# Mutating a nanobody against a bacterial nucleoid-associated protein

A protein surface that sets a strand beside a helix, with charged side chains among nonpolar ones, poses a mixed chemical problem. A binder must cover the nonpolar parts while replacing the hydrogen bonds that polar groups made with water. The site studied here lay on the bacterial nucleoid-associated protein SAMN02745716_0415.

Target sequence: MKKGARQTNLGDLMKQAQRLQADVAKAQEELRVATVEASAGGGMVKAVVSGDLELRELKIDPRAIDPEDAELLAEMVMAAVNEALRGAQELANRKLGAATGGFADLLPGDLRPPGL

Starting nanobody: DVQLVESGGGLVQPGGSLRLSCAASGFTFSDYNMGWFRQAPGKEREFIGAISSDGRIKYYAVSEKGRFTISRDNSKNTLYLQMNSLRPEDTAVYYCAASDEDSITGIDPENVDYWGQGTLVTVSS

Modelled complex:
């Protein structure tokens, strides 16, 4: 135990940090390409948002376009986009929370060397 | 008794299309988010995508974006998976799943309330 302790303690911390870094990187890559789709106006407006919160697609059925009522179209667009954004944020929270939760909860005793 | 019964599986050539159905009974279908999973031989069960209880929100795994479309018809208590441009690596048993989680992005195998029995899809040249 003593022979490995001086190297093992630092080595174990580095391994945990490397594993956390790898898990976060994997989650971030998955988020970049994952998407959430939401619709509004009975399907006439559809928005697609990535897990890194980029609007990737917005489709508007021509039946949603009334030149005399642009505010209704704007409301449908906001509803679809905001709902897709909400879902994408929830996805990001879940994937990053799973990747980082073990690190954030390494608080009590035996998961931390004394002095850290 | 709750039942989820998948159908529509079968043998298809690469590049082909297939539409799976999942008929639900024994619970209030419109209260549940629904999802599709698949399991290839020797592999872990893999998430494909999910659709909210009212059908307005859909979430797809990255590998299936653009080829697969999830839909539901609450008047028929039926979930659908349209699969296009099929490849040999899509060969698997396909399962529907039901969850009353608050969000479709929270569906994973540990929080699925009900599973179907599966339907086999084979993509072979």
């Amino acid at each position: 135990m003593k022979k490995g302790a001086r190297q093992t303690n630092l080595g174990d911390l580095m391994k945990q940090a490397q594993r956390l870094q790898a898990d976060v990187a994997k989650a971030q890559e998955e988020l970049r390409v994952a998407t959430v789709e939401a619709s509004a106006g009975g399907g006439m407006v559809k928005a697609v948002v990535s897990g890194d919160l980029e609007l990737r697609e917005l489709k508007i059925d021509p039946r949603a376009i009334d030149p005399e009522d642009a505010e209704l179209l704007a409301e449908m667009v906001m509803a679809a986009v905001n709902e897709a954004l909400r879902g994408a944020q929830e996805l990001a929270n879940r994937k990053l929370g799973a990747a980082t939760g073990g690190f954030a909860d390494l608080l009590p005793g035996d998961l931390r060397p004394p002095g850290l | 008794d709750v039942q989820l019964v998948e159908s529509g599986g079968g043998l298809v050539q690469p590049g082909g299309s297939l539409r799976l159905s999942c008929a639900a009974s024994g619970f209030t279908f419109s209260d549940y988010n629904m999802g599709w999973f698949r399991q290839a031989p020797g592999k872990e069960r893999e998430f494909i995508g999910a659709i909210s209880s009212d059908g307005r929100i859909k979430y797809y795994a990255v590998s299936e974006k653009g080829r697969f479309t999830i839909s539901r018809d609450n008047s028929k208590n039926t979930l659908y998976l349209q699969m296009n441009s099929l490849r040999p690596e899509d060969t698997a048993v396909y399962y529907c799943a039901a969850s009353d989680e608050d969000s479709i992005t929270g569906i994973d195998p540990e929080n699925v309330d009900y599973w179907g029995q599966g339907t086999l899809v084979t993509v072979s040249s």

All structures and binding effects were computed, and only experiments could confirm them. Residues are numbered sequentially along each chain, not by an antibody scheme. Every mutation was made in the binder, and each variant was built from and compared with the current lead, initially the starting nanobody.

## 1. S103->R

S103, in the binder's CDR3 loop, formed a hydrogen bond with target E90. The arginine variant ranked worse and had no reliable bound structure. Although arginine can pair with glutamate, it may have been too long for a space that suited serine.

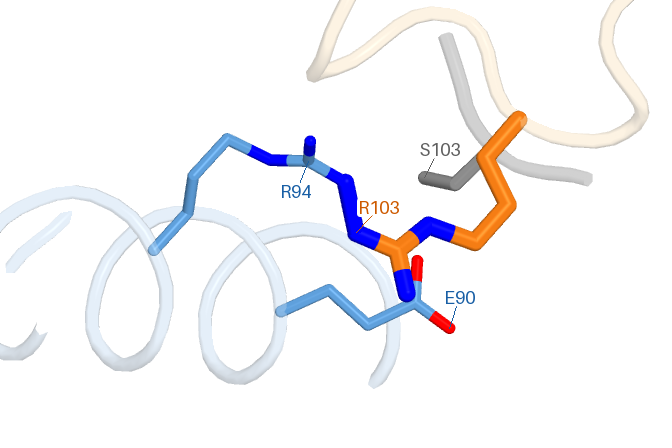
S103->R near target E90 and R94, with the old side chain gray, the new one orange and target residues blue. Only one of the repeated predictions is pictured each time, with dashes for its possible hydrogen bonds; the discussion ignores those that don't recur across predictions.

## 2. G106->W

G106 in CDR3 only grazed target R94. Tryptophan left predicted binding about the same and was not kept. It found no lasting contact itself, but the interface shifted: binder Y59, I104 and I107 gained contacts with target V36, E90 and R94, respectively. Meanwhile, binder S103 lost its hydrogen bond to target E90, and binder T105 left target L91. These changes may have offset one another.

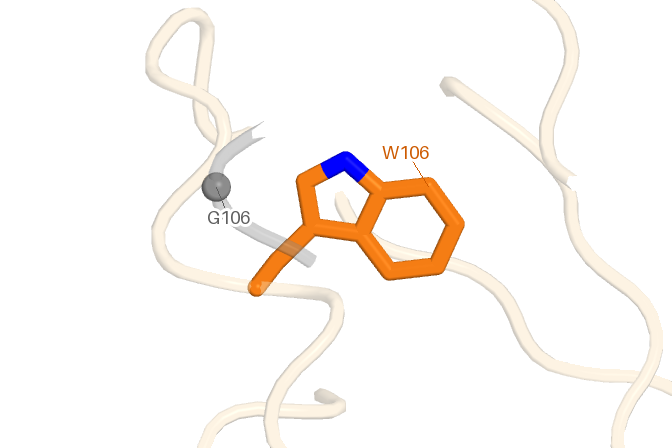
G106->W, with the old binder superimposed on the new pose and no target residue close enough to draw.

## 3. G106->P

The same glycine, at the edge of target R94, became proline. This variant was predicted to bind more weakly, and its placement was uncertain. Since bulky tryptophan had been tolerated, proline's constrained backbone was a likelier cause than its size.

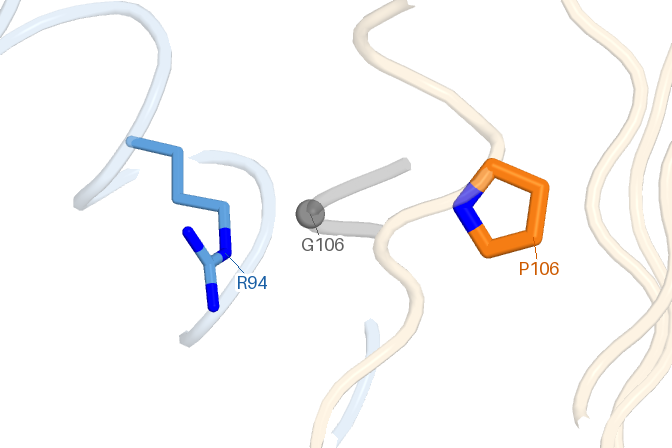
G106->P superimposed on the earlier design's pose, beside target R94.

## 4. I104->V

I104 in CDR3 had no persistent contact with the target. With valine, one carbon smaller, the variant ranked better and became the current lead. V104 made no lasting contact either, but neighboring T105 now also rested against target G87, suggesting that the loop sat closer to the helix.

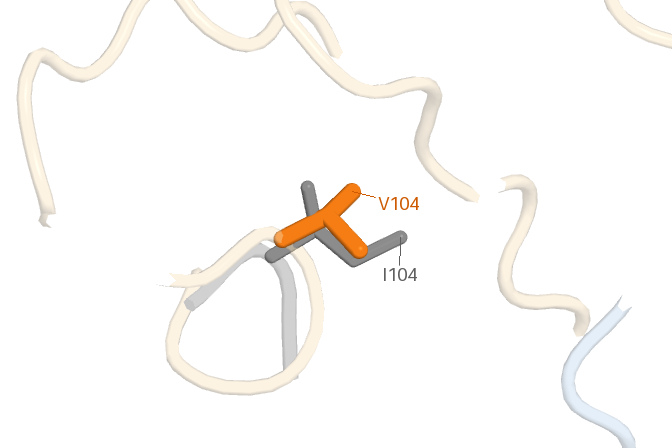
I104->V, with no target residue within drawing range.

## 5. D108->E

D108 in CDR3 did not consistently touch the target. Lengthening it to glutamate left the ranking essentially unchanged, so aspartate stayed. E108 also lacked a steady partner, consistent with a neutral exchange that preserved the charge.

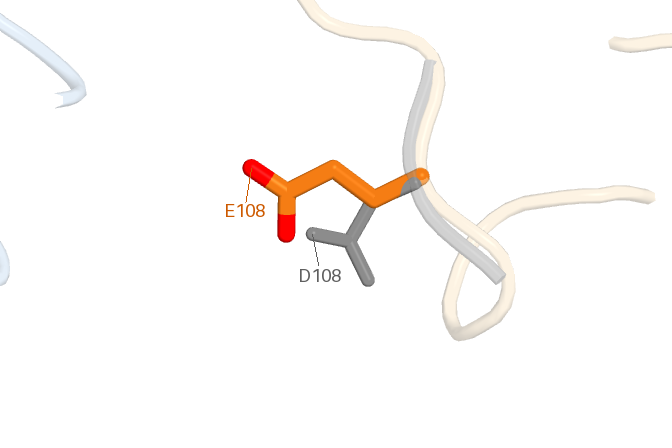
D108->E, with no target residue near enough to show.

## 6. Y59->M

Y59 in CDR2 lay against target L91. Methionine made the design far less likely to bind, by the model, and no dependable complex emerged. Methionine is hydrophobic, but its flexible chain probably could not replace the broad, rigid face that tyrosine offered the leucine.

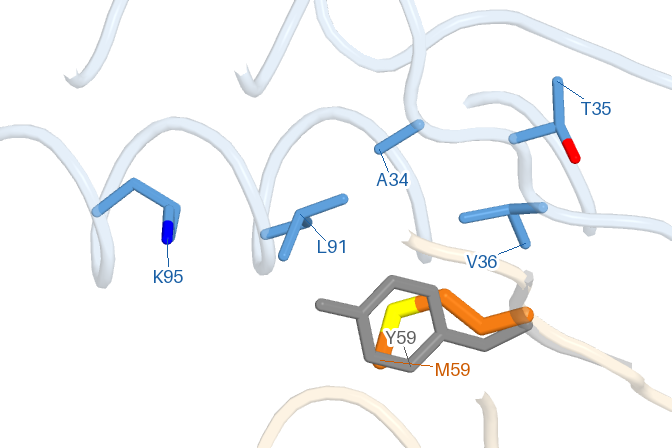
Y59->M among target A34, T35, V36, L91 and K95.

## 7. T105->W

T105 in CDR3 nestled against target G87 and L91. The tryptophan variant was predicted to bind more weakly and could not be placed reliably. Glycine leaves a shallow hollow on a helix, and an indole ring may have been too large for it.

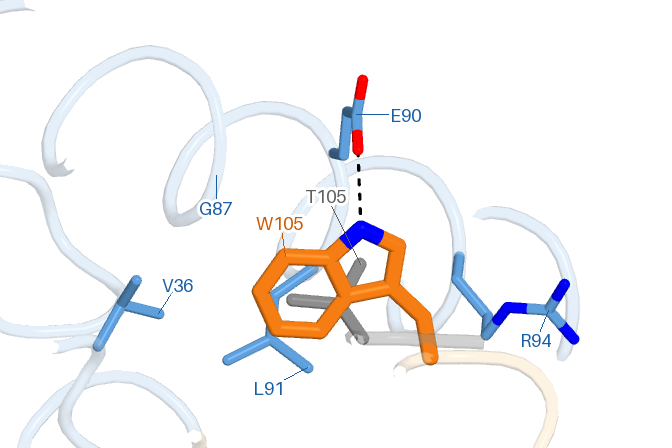
T105->W with target V36, G87, E90, L91 and R94.

## 8. T105->S

Serine kept the hydroxyl of T105 but removed its methyl group from the position facing target G87 and L91. The variant ranked far worse. Its contacts were unresolved, but the loss suggested that threonine's branched shape and nonpolar surface mattered, and that a hydroxyl alone was insufficient.

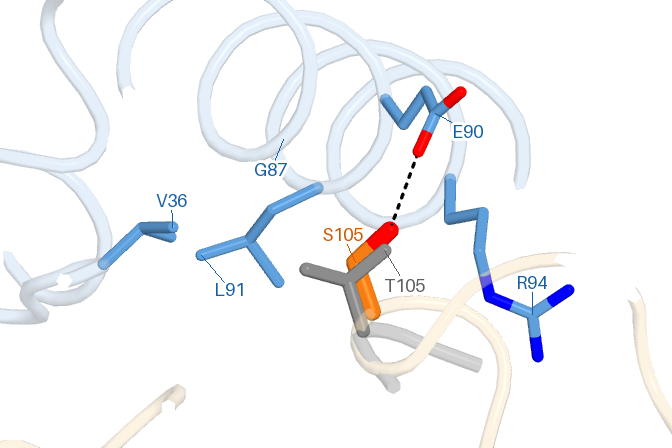
T105->S beside target G87, L91 and neighboring residues.

## 9. Y59->R + S103->D + G106->S

In the current lead, Y59 contacted target L91, S103 hydrogen-bonded to target E90, and G106 brushed target R94. The triple variant was predicted to bind far more weakly, with no well-defined complex. Losing the aromatic ring or placing an acid beside E90 could each have hurt, but the effects could not be separated.

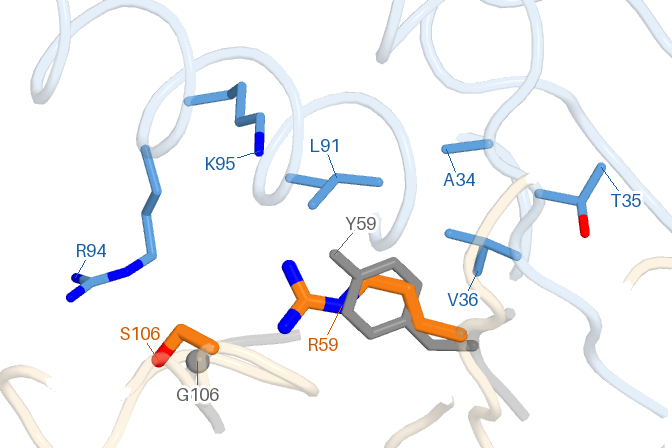
Y59->R and G106->S with target residues including V36, L91 and R94.

## 10. I57->Y + Y59->M + S103->K

Binder I57, in CDR2, leaned on target E83, while binder Y59 and S103 engaged target L91 and E90. Together the mutations ranked far worse and left the binding geometry uncertain. Y59->M alone had already caused a large loss, so little could be inferred about the other two.

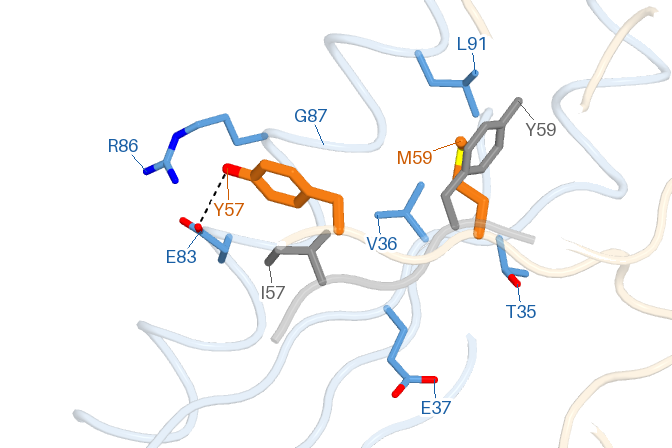
I57->Y and Y59->M with target residues including E83, G87 and L91.

## 11. R56->F

R56 in CDR2 formed a backbone hydrogen bond with S39 on the target strand. The phenylalanine variant was less likely to bind, by the model. The backbone bond survived, so the contacts did not explain the decline. Arginine's charge may have been useful near the target's acidic residues.

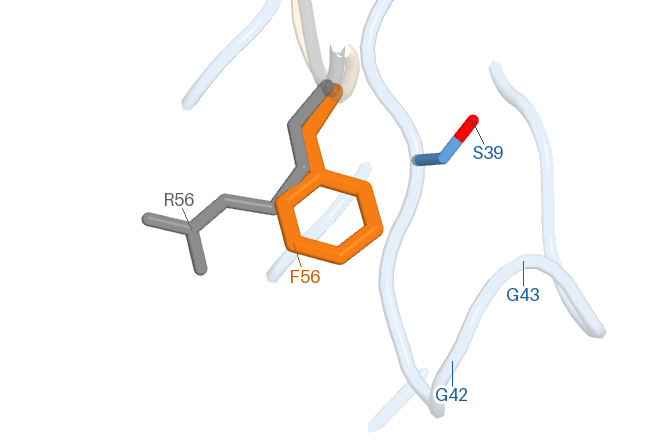
R56->F near target S39, G42 and G43.

## 12. R56->Q + K58->F + S103->K

K58 in CDR2 held target E37 through a backbone hydrogen bond, close packing and a salt bridge. Binder R56 and S103 hydrogen-bonded to target S39 and E90. Replacing all three gave far weaker predicted binding and no trustworthy structure of the complex. Phenylalanine could not have kept the salt bridge, although any of the mutations might have contributed.

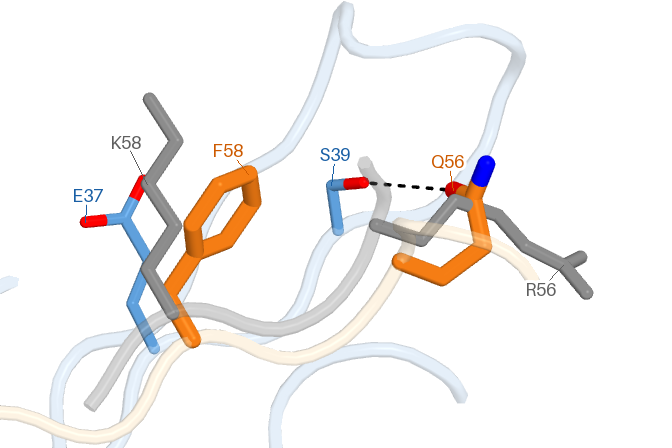
K58->F and R56->Q beside target E37 and S39.

## 13. S53->G + D100->S + P109->E

S53 in CDR2 and D100 and P109 in CDR3 all lacked stable target contacts. The combined variant was predicted to bind more tightly and became the current lead. None of the new residues engaged the target steadily, but binder E101 gained a salt bridge with target R94. A change in loop shape or local charge may have allowed this, though no single mutation could be credited.

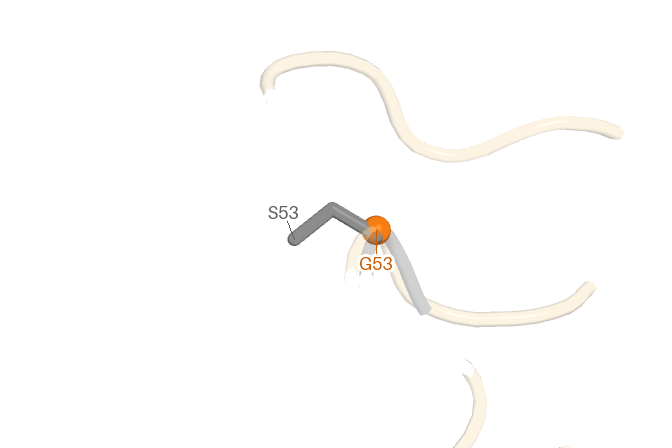
S53->G, with no target residue close enough to appear.

## 14. T105->N

T105, still seated against target G87 and L91, became asparagine. Binding was far less likely, by the model, and the variant had no clear position on the target. A polar amide, without threonine's branch next to the backbone, probably matched this nonpolar patch poorly.

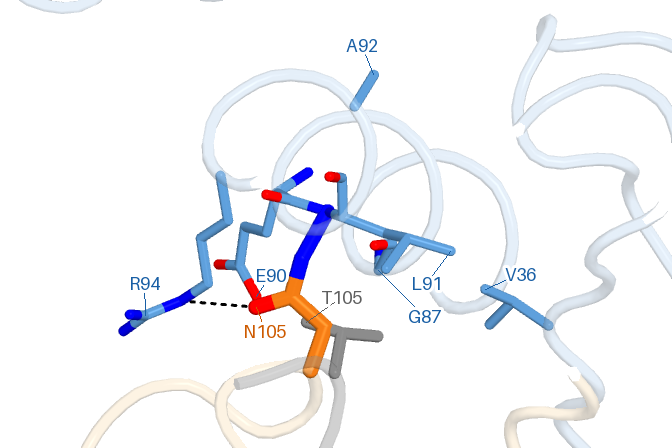
T105->N with target residues including G87, E90 and L91.

## 15. I107->V

I107 in CDR3 made no sustained contact with the target. The valine variant ranked better and was carried forward as the current lead. V107 made no sustained contact either, so direct interactions did not account for the gain.

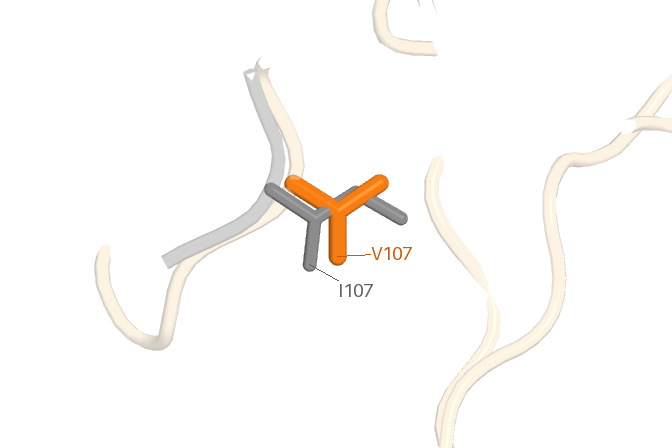
I107->V, with no target residue near enough to draw.

## 16. T105->D

In the current lead, T105 hydrogen-bonded to target E90 as well as touching G87 and L91. With aspartate there, the design was predicted to bind far more weakly, and its interface was unresolved. The carboxylate would probably have been costly to bury and repelled by E90.

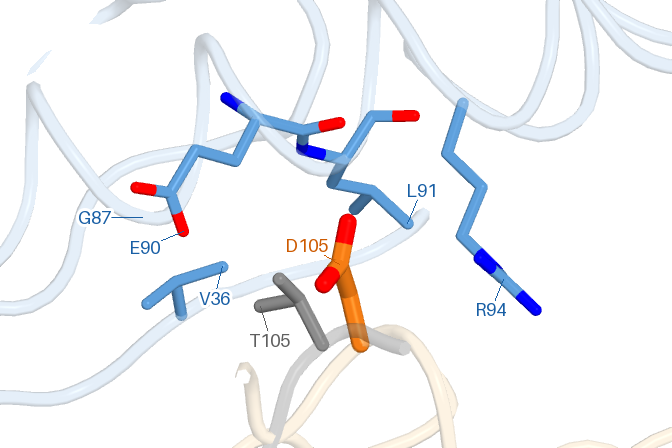
T105->D among target V36, G87, E90, L91 and R94.

## 17. T105->V

Valine exchanged the hydroxyl of T105 for a methyl group, at a position that touched target G87 and L91 and hydrogen-bonded to E90. The variant was predicted to bind more tightly and became the current lead. V105 gave up the hydrogen bond but fitted against all three residues. Keeping the branched shape while adding nonpolar surface apparently outweighed that loss, in line with the poorer results for tryptophan, serine, asparagine and aspartate.

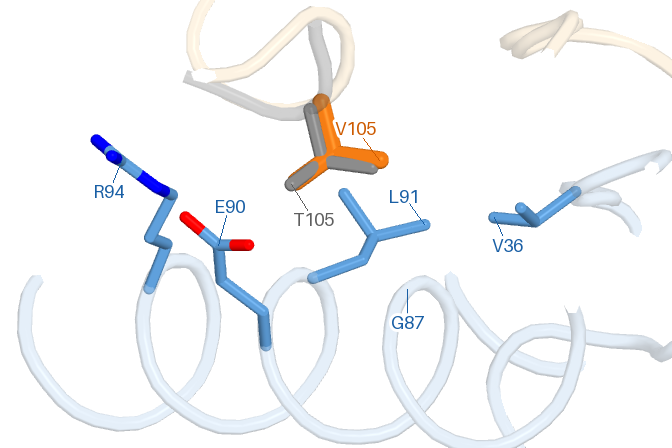
T105->V with target V36, G87, E90, L91 and R94.

## 18. Y59->K

Y59, which rested on target L91, became lysine. The variant ranked far worse, and K59 made only glancing contact with target T35 and L91. As with methionine, a flexible chain seemed a poor substitute for the ring, and lysine also brought a charge next to leucine.

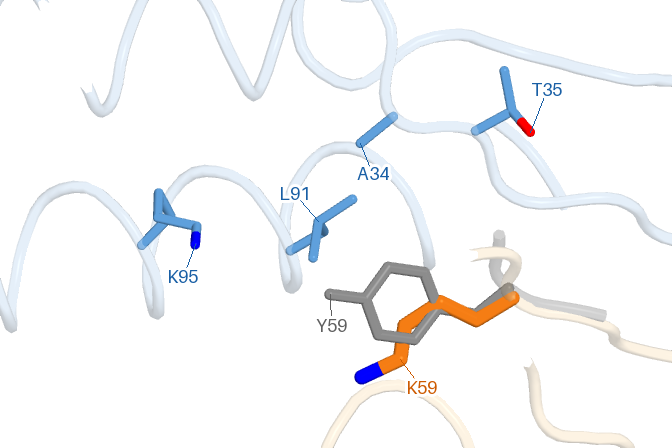
Y59->K near target A34, T35, L91 and K95.

## The resulting design

The best design was variant 17, which carried S53->G + D100->S + I104->V + T105->V + I107->V + P109->E. It ranked far better than the starting nanobody, and its interface was predicted with confidence.

Final sequence: DVQLVESGGGLVQPGGSLRLSCAASGFTFSDYNMGWFRQAPGKEREFIGAISGDGRIKYYAVSEKGRFTISRDNSKNTLYLQMNSLRPEDTAVYYCAASSEDSVVGVDEENVDYWGQGTLVTVSS

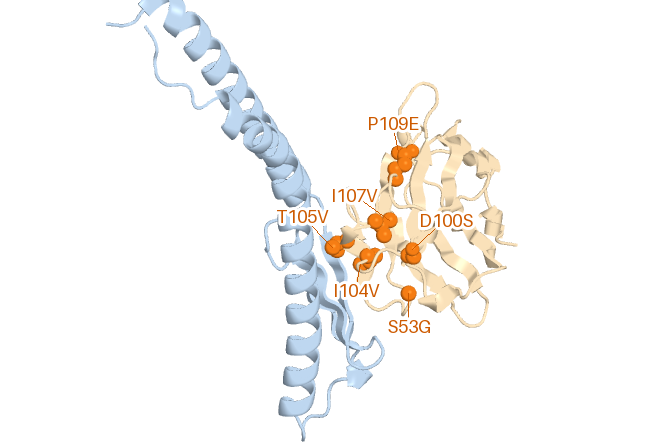
The whole final complex, with the target pale blue, the binder pale orange and side chains that differ from the start as orange spheres.

## What the predictions favored

The predictions favored a binder that paired with the target strand and covered the adjacent helix. Binder R56, K58 and framework Y60 made backbone hydrogen bonds with target S39, E37 and T35, respectively. Arginine was preferred to phenylalanine at position 56, lysine at 58 added a salt bridge to target E37, and isoleucine at 57 lay against target E83.

On the helix, the model preferred aromatic Y59 against target L91, and small, branched, nonpolar V105 against target G87, E90 and L91. Small, polar S103 supplied a hydrogen bond to target E90. Gains also came from positions without steady contacts, through valines at 104 and 107 and the combined mutations at 53, 100 and 109.

The changes to avoid, by these predictions, were flexible or charged replacements at 59, arginine at 103, proline at 106, and side chains at 105 that were smaller, much bulkier or more polar than threonine.